Designing a nanobody against a YxeA family protein

A surface built largely from beta strands poses a chemical problem when it mixes charged, polar and hydrophobic side chains. A binder must cover the hydrophobic groups while replacing the hydrogen bonds that nearby polar groups would otherwise make with water. The target here, a YxeA family protein from Bacillales, presents such a surface, rich in glutamate and aspartate. All structures and binding outcomes described here are computed rather than measured.

The target sequence is: MKKKIGWIIATSTALIAAAPLYYFITLSLYEPSEDLYHFPVPTHAKLVGDNEHGHQYDWSRASEENGIPYGFEMVLKANGWEKGEREGASVYYTKGDHTIDLMSTSKHLDILRVDR

The starting binder is a nanobody (VHH): QVQLVESGGGLVQAGGSLRLSCAASGSTSGINKMGWYRQAPGKQRELVAAIFSDGFTIYADSVKGRFTISRGNAKNTVYLQMNSLSVEDTAVYYCAAPKVVRGPGGPKLGFKSYWGQGTQVTVSS

Predicted starting complex, target first:
Amino acid sequence: MKKKIGWIIATSTALIAAAPLYYFITLSLYEPSEDLYHFPVPTHAKLVGDNEHGHQYDWSRASEENGIPYGFEMVLKANGWEKGEREGASVYYTKGDHTIDLMSTSKHLDILRVDR
Amino acid sequence: QVQLVESGGGLVQAGGSLRLSCAASGSTSGINKMGWYRQAPGKQRELVAAIFSDGFTIYADSVKGRFTISRGNAKNTVYLQMNSLSVEDTAVYYCAAPKVVRGPGGPKLGFKSYWGQGTQVTVSS
Repeated sequence: MKKKIGWIIATSTALIAAAPLYYFITLSLYEPSEDLYHFPVPTHAKLVGDNEHGHQYDWSRASEENGIPYGFEMVLKANGWEKGEREGASVYYTKGDHTIDLMSTSKHLDILRVDR
Repeated sequence: QVQLVESGGGLVQAGGSLRLSCAASGSTSGINKMGWYRQAPGKQRELVAAIFSDGFTIYADSVKGRFTISRGNAKNTVYLQMNSLSVEDTAVYYCAAPKVVRGPGGPKLGFKSYWGQGTQVTVSS
């Protein structure tokens, strides 16, 4: 019985410690884009378009069916971006007066400015 | 208060072509993008193509080089020219337009999304 309590404490402590590690590792996978109002962009995404609408990327983790990974949503929330409704391939994010049209399709990510 | 009406769907043999049309009517100010989506039986709806008011276009990888989205002279009508059709293109095609709206008393933008009823495209082998 005392050994089982020791194992319960050890496993619970490991689970508690894993959460901050996951969070900080996840933060390191994204970096702010100055041209997109500091909107976080995956560091492994390959820039394939830069134009008046915003940035276009090839990114293996992009999906239309599932949208963006949970880690990306967590980073967006942590940086003050409020998630709007999903409308087709688009999810609109807002921070202050800025709006981003985040379009996620199979292996492709468009991060587009919505002008007022 | 925006209505989207699709037309141009039908039955076509593999290798053939179709041209879909989508007309927007009503309070169309604030629509900066119009797009085509499709849903095949047993699949989730997917983006096919989108066009912005200035002519910028986006295509799904599966249709690049075969499909062309364009805007009519009146700018409230969008076309999808579909060439080299295959059985995998069989789906209901929907026109969609997000409209930018302003929230009451605030500087933040809101959005309303409008969808057409859909038009069936069937490609026979």

Residues are numbered sequentially along each chain, without an antibody numbering scheme. Each variant is built on and compared with the running best, initially the starting design.

The first variant combines F52L, D54E and I58F in the binder's CDR2 loop and is predicted to bind far worse. Beforehand, binder F52 rests against target H53 and L112, and binder I58 against target M103. Binder D54 hydrogen bonds to target H53, close to the like-charged target E52. The variant cannot be placed reliably on the target, so its contacts are unknown, and no single substitution can be blamed.

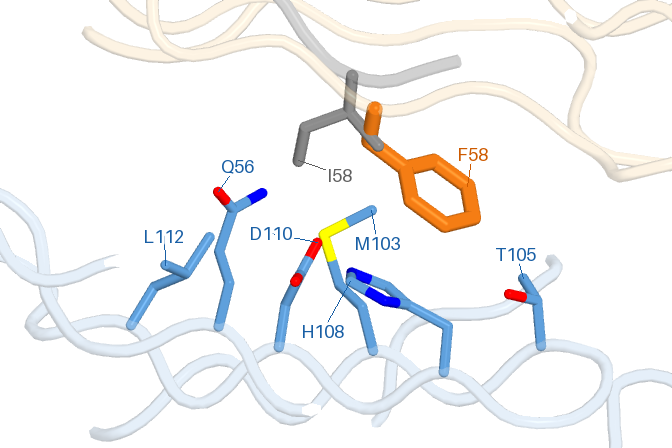
Binder I58F is shown near target Q56, M103 and L112, with the old side chain gray, the new one orange and target residues blue. Here and below, any dashes link polar atoms that lie close in one sampled model; some don't hold up in repeat predictions, and the text doesn't count them.

In CDR3, F111V with S113A is predicted to strengthen binding. Binder V111 keeps the phenylalanine's contact with target Y92 but gives up the one with target E87. Binder A113 now settles against that glutamate, which the serine only grazed. The smaller side chains may let the loop fit more closely, although their contributions cannot be separated. This variant becomes the running best.

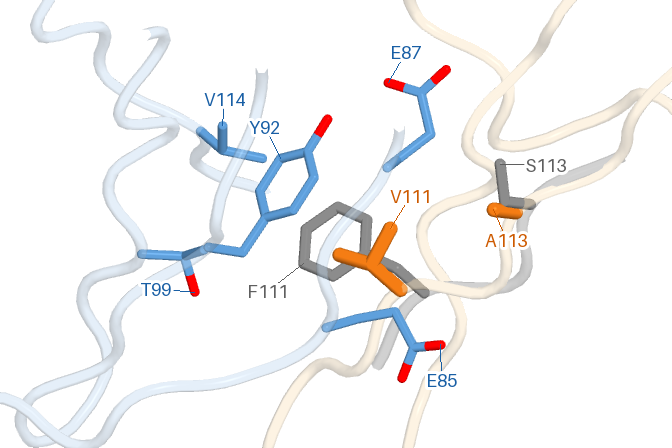
Binder F111V and S113A are shown with target E85, E87 and Y92.

K33N, in CDR1, is predicted to weaken binding greatly. Binder K33 forms a hydrogen bond to target S90 and a salt bridge with target D101, whereas the variant has no dependable bound model. Asparagine is shorter and uncharged, so the likely explanation is that this position needs lysine's reach, its positive charge, or both.

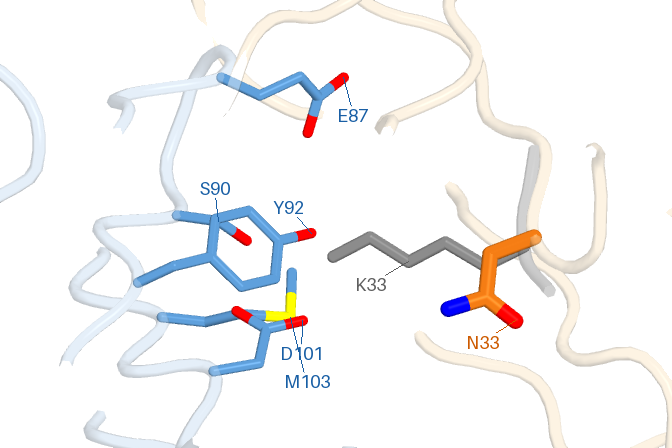
Binder K33N is overlaid on the earlier design's pose, beside target E87, S90 and D101.

With V100A in CDR3, the nanobody is predicted to bind much worse. Binder V100 only brushes target V114, and alanine makes no lasting contact. Elsewhere, binder L47 loses target T105, binder F56 loses target N51, and binder E46 approaches the like-charged target E64. The local loss seems too small to explain the result, which may reflect a wider shift in how the nanobody sits.

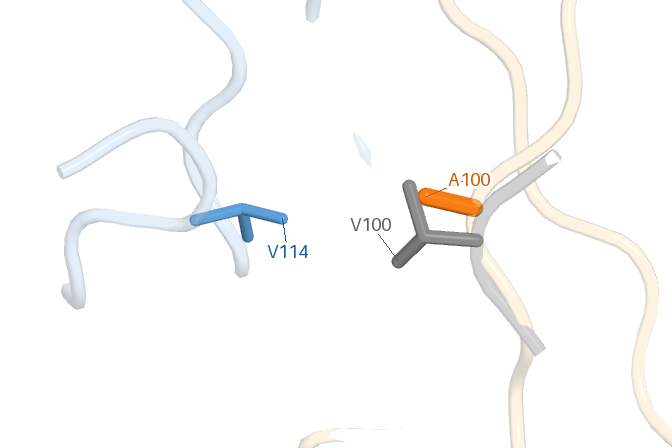
Binder V100A is shown beside target V114.

Shortening a CDR2 side chain through I58V is predicted to weaken binding sharply. Isoleucine lies against target M103, while valine only skims target M103 and D110. Binder F56 also loses its contact with target N51. Valine is just one carbon smaller, but that carbon may be what gives a close hydrophobic fit to the methionine.

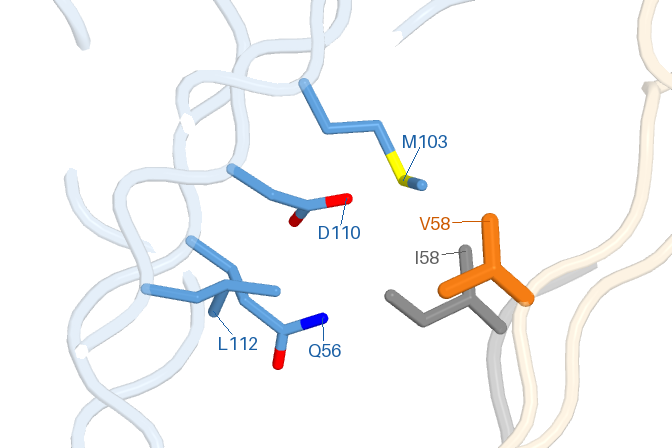
Binder I58V is shown with target Q56, M103, D110 and L112.

The CDR3 variant V111K is predicted to bind far worse. Valine's packing against target Y92 gives way to a glancing contact between lysine and target E85. Binder K33 and L109 pick up contacts with the tyrosine, but binder K108 loses its salt bridge to target E82, and binder L47 loses target T105. Even on an acidic surface, a positive charge without a close partner appears to be a poor exchange for hydrophobic packing.

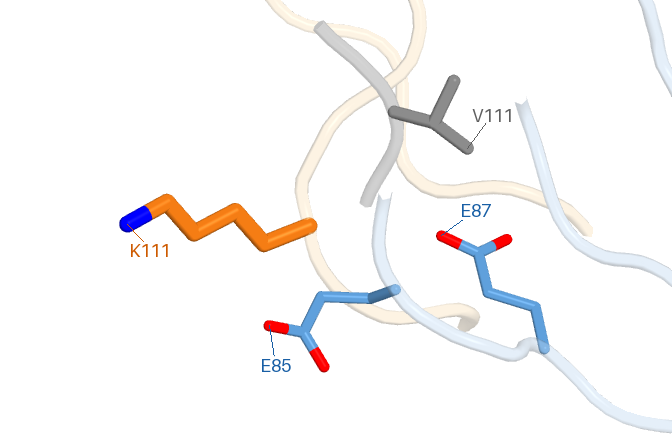
Binder V111K is shown near target E85 and E87, with the old binder overlaid on the new pose.

N32H, in CDR1, is predicted to strengthen binding. The asparagine scarcely reaches target V114, whereas histidine lies against target Y92 and V114 and hydrogen bonds to the tyrosine. Its ring offers a broad face together with polar nitrogens, which plausibly suits this partly hydrophobic, partly polar patch. N32H joins F111V and S113A in the running best.

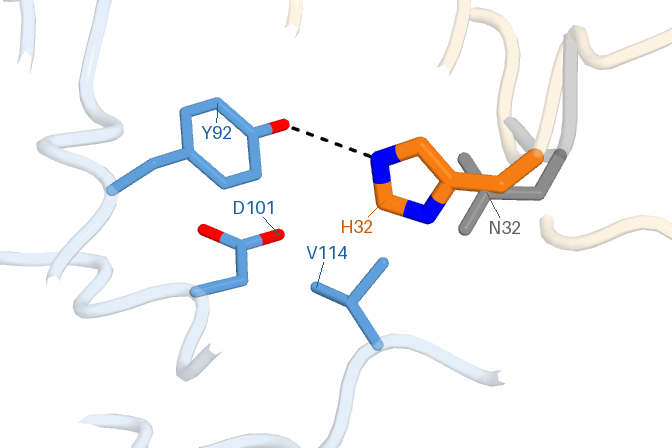
Binder N32H is shown with target Y92, D101 and V114.

A variant carrying P98A, P107N and L109P in CDR3 is predicted to bind better. Binder A98 sits against target Y92, which the proline only grazed. Binder position 109 moves from target R116 to target D97, while binder position 107 stays in marginal contact with that aspartate.

Other parts of the interface rearrange too. Binder H32 switches its hydrogen bond from target Y92 to target D101, binder K33 gains a salt bridge with target E87, and binder Y37 hydrogen bonds to that glutamate's backbone. Binder F52 and F56 lose target H53 and N51, respectively. Because proline restricts the backbone, relocating prolines may reshape the loop, but no one substitution can take the credit. All three are carried forward.

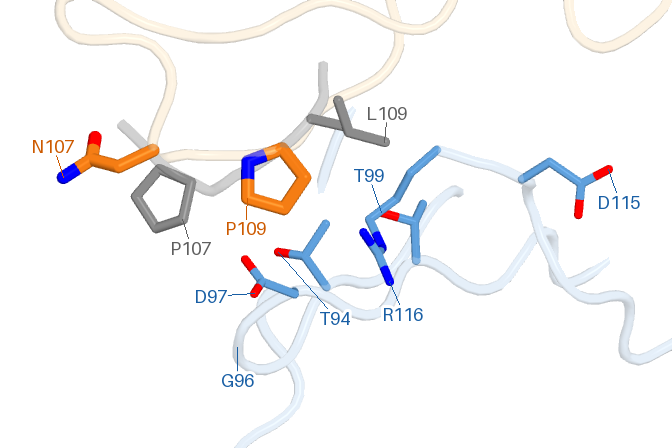
Binder L109P and P107N are shown with target T94, D97 and R116.

Together, H32Y, V111F and A113S are predicted to weaken binding. Binder Y32 keeps the hydrogen bond to target D101 and adds packing there, while binder F111 extends from target Y92 to T99 and V114. However, binder S113 loses the alanine's packing and backbone hydrogen bond with target E85. Binder Y37 and A96 also lose their contacts with target E87, and binder A98 leaves target Y92. The larger rings may gain contact at their neighbours' expense, though the serine could also be responsible.

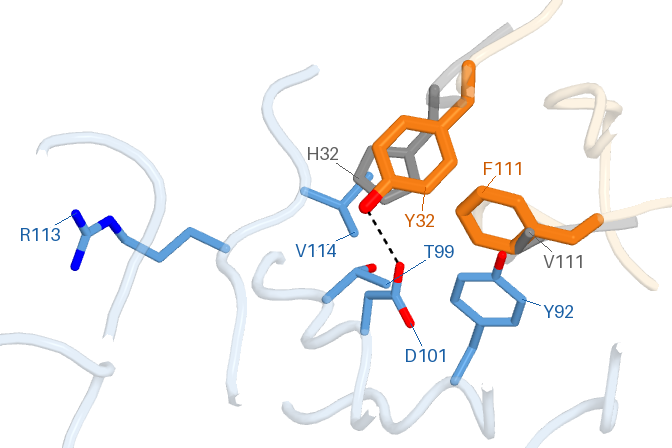
Binder H32Y and V111F are shown with target Y92, T99, D101 and V114.

Pairing K112P with A113S gives a variant predicted to bind worse. Binder position 112 merely trades a faint contact with target E85 for one with target E87. Binder S113 again loses target E85, binder H32 loses target Y92 and D101, and binder K33 loses its salt bridge with target E87. The recurring loss casts suspicion on serine, but proline's backbone constraint may matter as well.

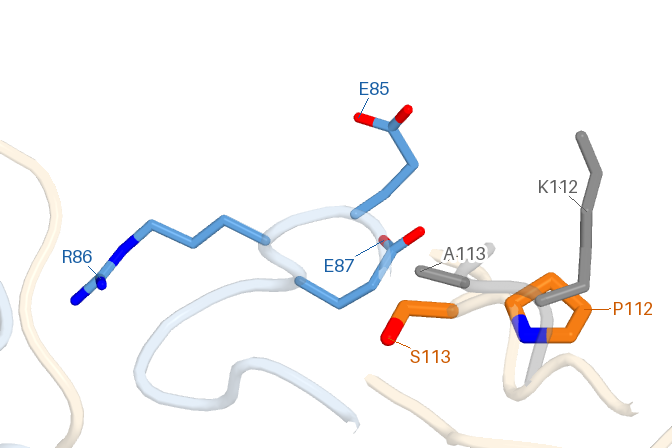
Binder A113S and K112P are shown with target E85, R86 and E87.

F56L, in CDR2, is predicted to weaken binding greatly. Leucine still touches target H53, as phenylalanine does, so the local contacts do not explain the result. Farther away, binder Y37 gains contacts with target E87, and binder H32 moves its hydrogen bond from target D101 back to Y92. Binder D61 loses its packing with target H108, and binder A113 its backbone hydrogen bond to target E85. The flat aromatic ring may help set the whole nanobody's orientation.

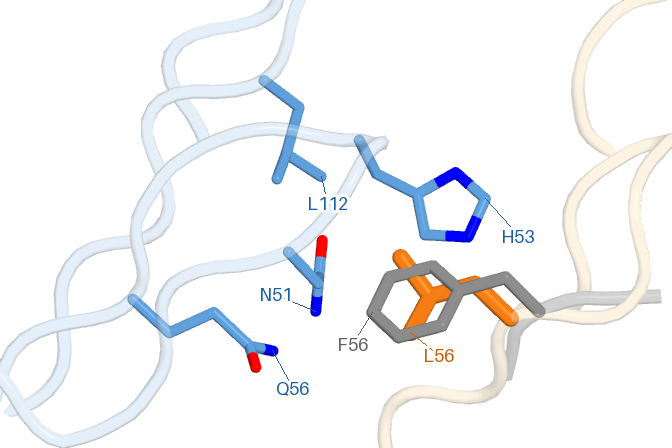
Binder F56L is shown with target N51, H53, Q56 and L112.

With F56T and A113E, the nanobody is predicted to bind far worse. The original residues meet target H53 through binder F56, and target E85 and E87 through binder A113. No trustworthy pose emerges for the variant. Losing the aromatic ring and placing a negative charge beside target glutamates are both plausible causes.

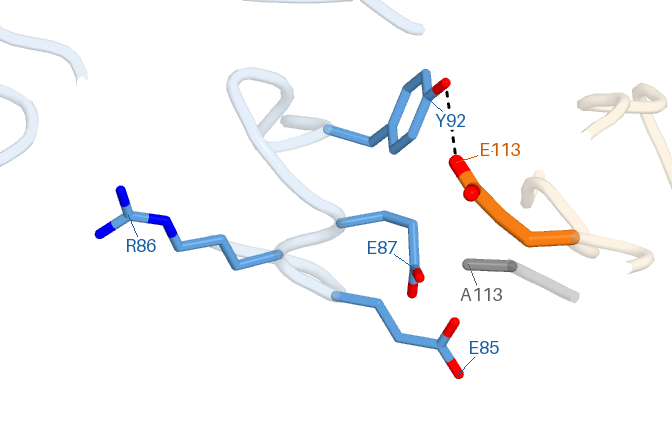
Binder A113E is shown with target E85, R86, E87 and Y92.

The combination of H32Y, P109V and V111F is predicted to weaken binding severely. In the running best, binder H32 and V111 share target Y92, and binder P109 lies against target D97. The variant's placement is too uncertain to reveal new contacts. Larger rings might crowd the tyrosine, and removing proline might loosen the loop.

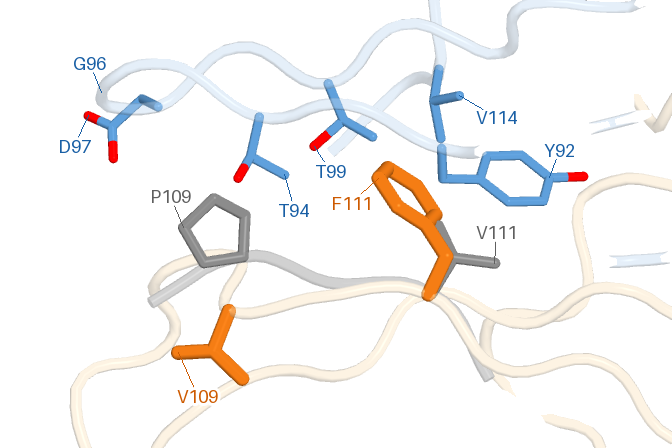
Binder V111F and P109V are overlaid on the earlier design's pose, near target Y92, D97 and V114.

The CDR3 variant with A98T and V111A is predicted to bind worse. Both positions still contact target Y92, and binder V100 and P109 gain packing with target V114 and T94, respectively. Yet binder H32 loses target Y92 and D101, and binder K33 loses its salt bridge with target E87. Redistributing bulk around the tyrosine seems to disturb CDR1.

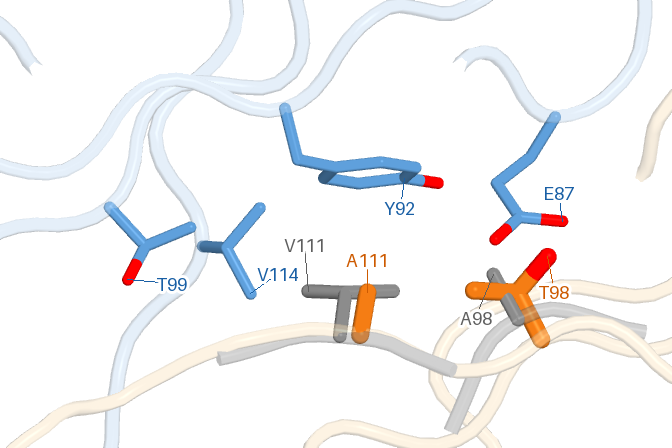
Binder V111A and A98T are shown with target E87, Y92 and V114.

S53N, in CDR2, is predicted to leave binding about the same. Neither serine nor asparagine makes a persistent target contact, which probably explains the tolerance, although binder H32 does lose its packing against target Y92. The running best keeps serine.

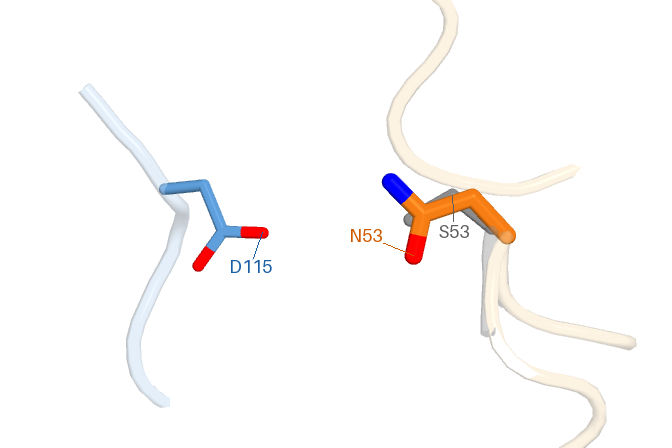
Binder S53N is shown with target D115.

The overall best design carries N32H, P98A, P107N, L109P, F111V and S113A. It is predicted to bind far better than the starting nanobody, and its interface is modelled with confidence.

Its sequence is: QVQLVESGGGLVQAGGSLRLSCAASGSTSGIHKMGWYRQAPGKQRELVAAIFSDGFTIYADSVKGRFTISRGNAKNTVYLQMNSLSVEDTAVYYCAAAKVVRGPGGNKPGVKAYWGQGTQVTVSS

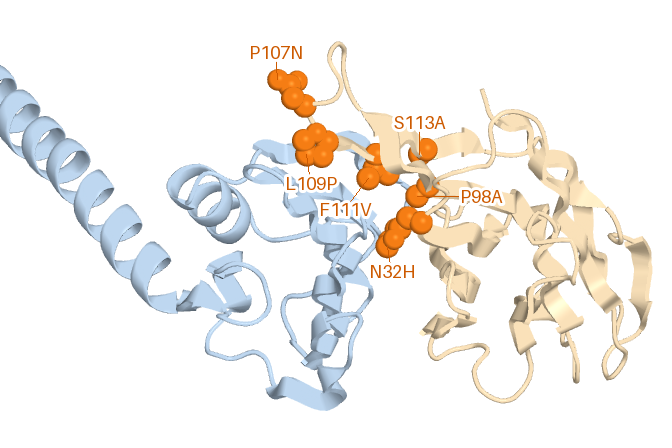
The whole final complex is shown with the target pale blue, the binder pale orange and side chains that differ from the start as orange spheres.

Against this target, the predictions favor a binder that surrounds target Y92 while engaging the nearby acids. In CDR1, that means histidine at binder position 32 for packing and hydrogen bonding, and lysine at 33 to pair with target E87 and D101. In CDR2, they favor aromatic F56 against target H53 and the full length of I58 against target M103. In CDR3, they favor keeping V100, along with compact A98 and V111 against target Y92, P109 against target D97, and A113 against target E85 and E87, although these CDR3 gains come from grouped substitutions. Binder framework residues, including Y37, L47 and W115, add contacts whose importance is untested.

The predictions argue against trimming binder K33, F56, I58 or V100, and against lysine at binder position 111. Less certainly, because the evidence comes from combinations, they also disfavor larger rings at binder positions 32 and 111 together, and serine or glutamate at 113.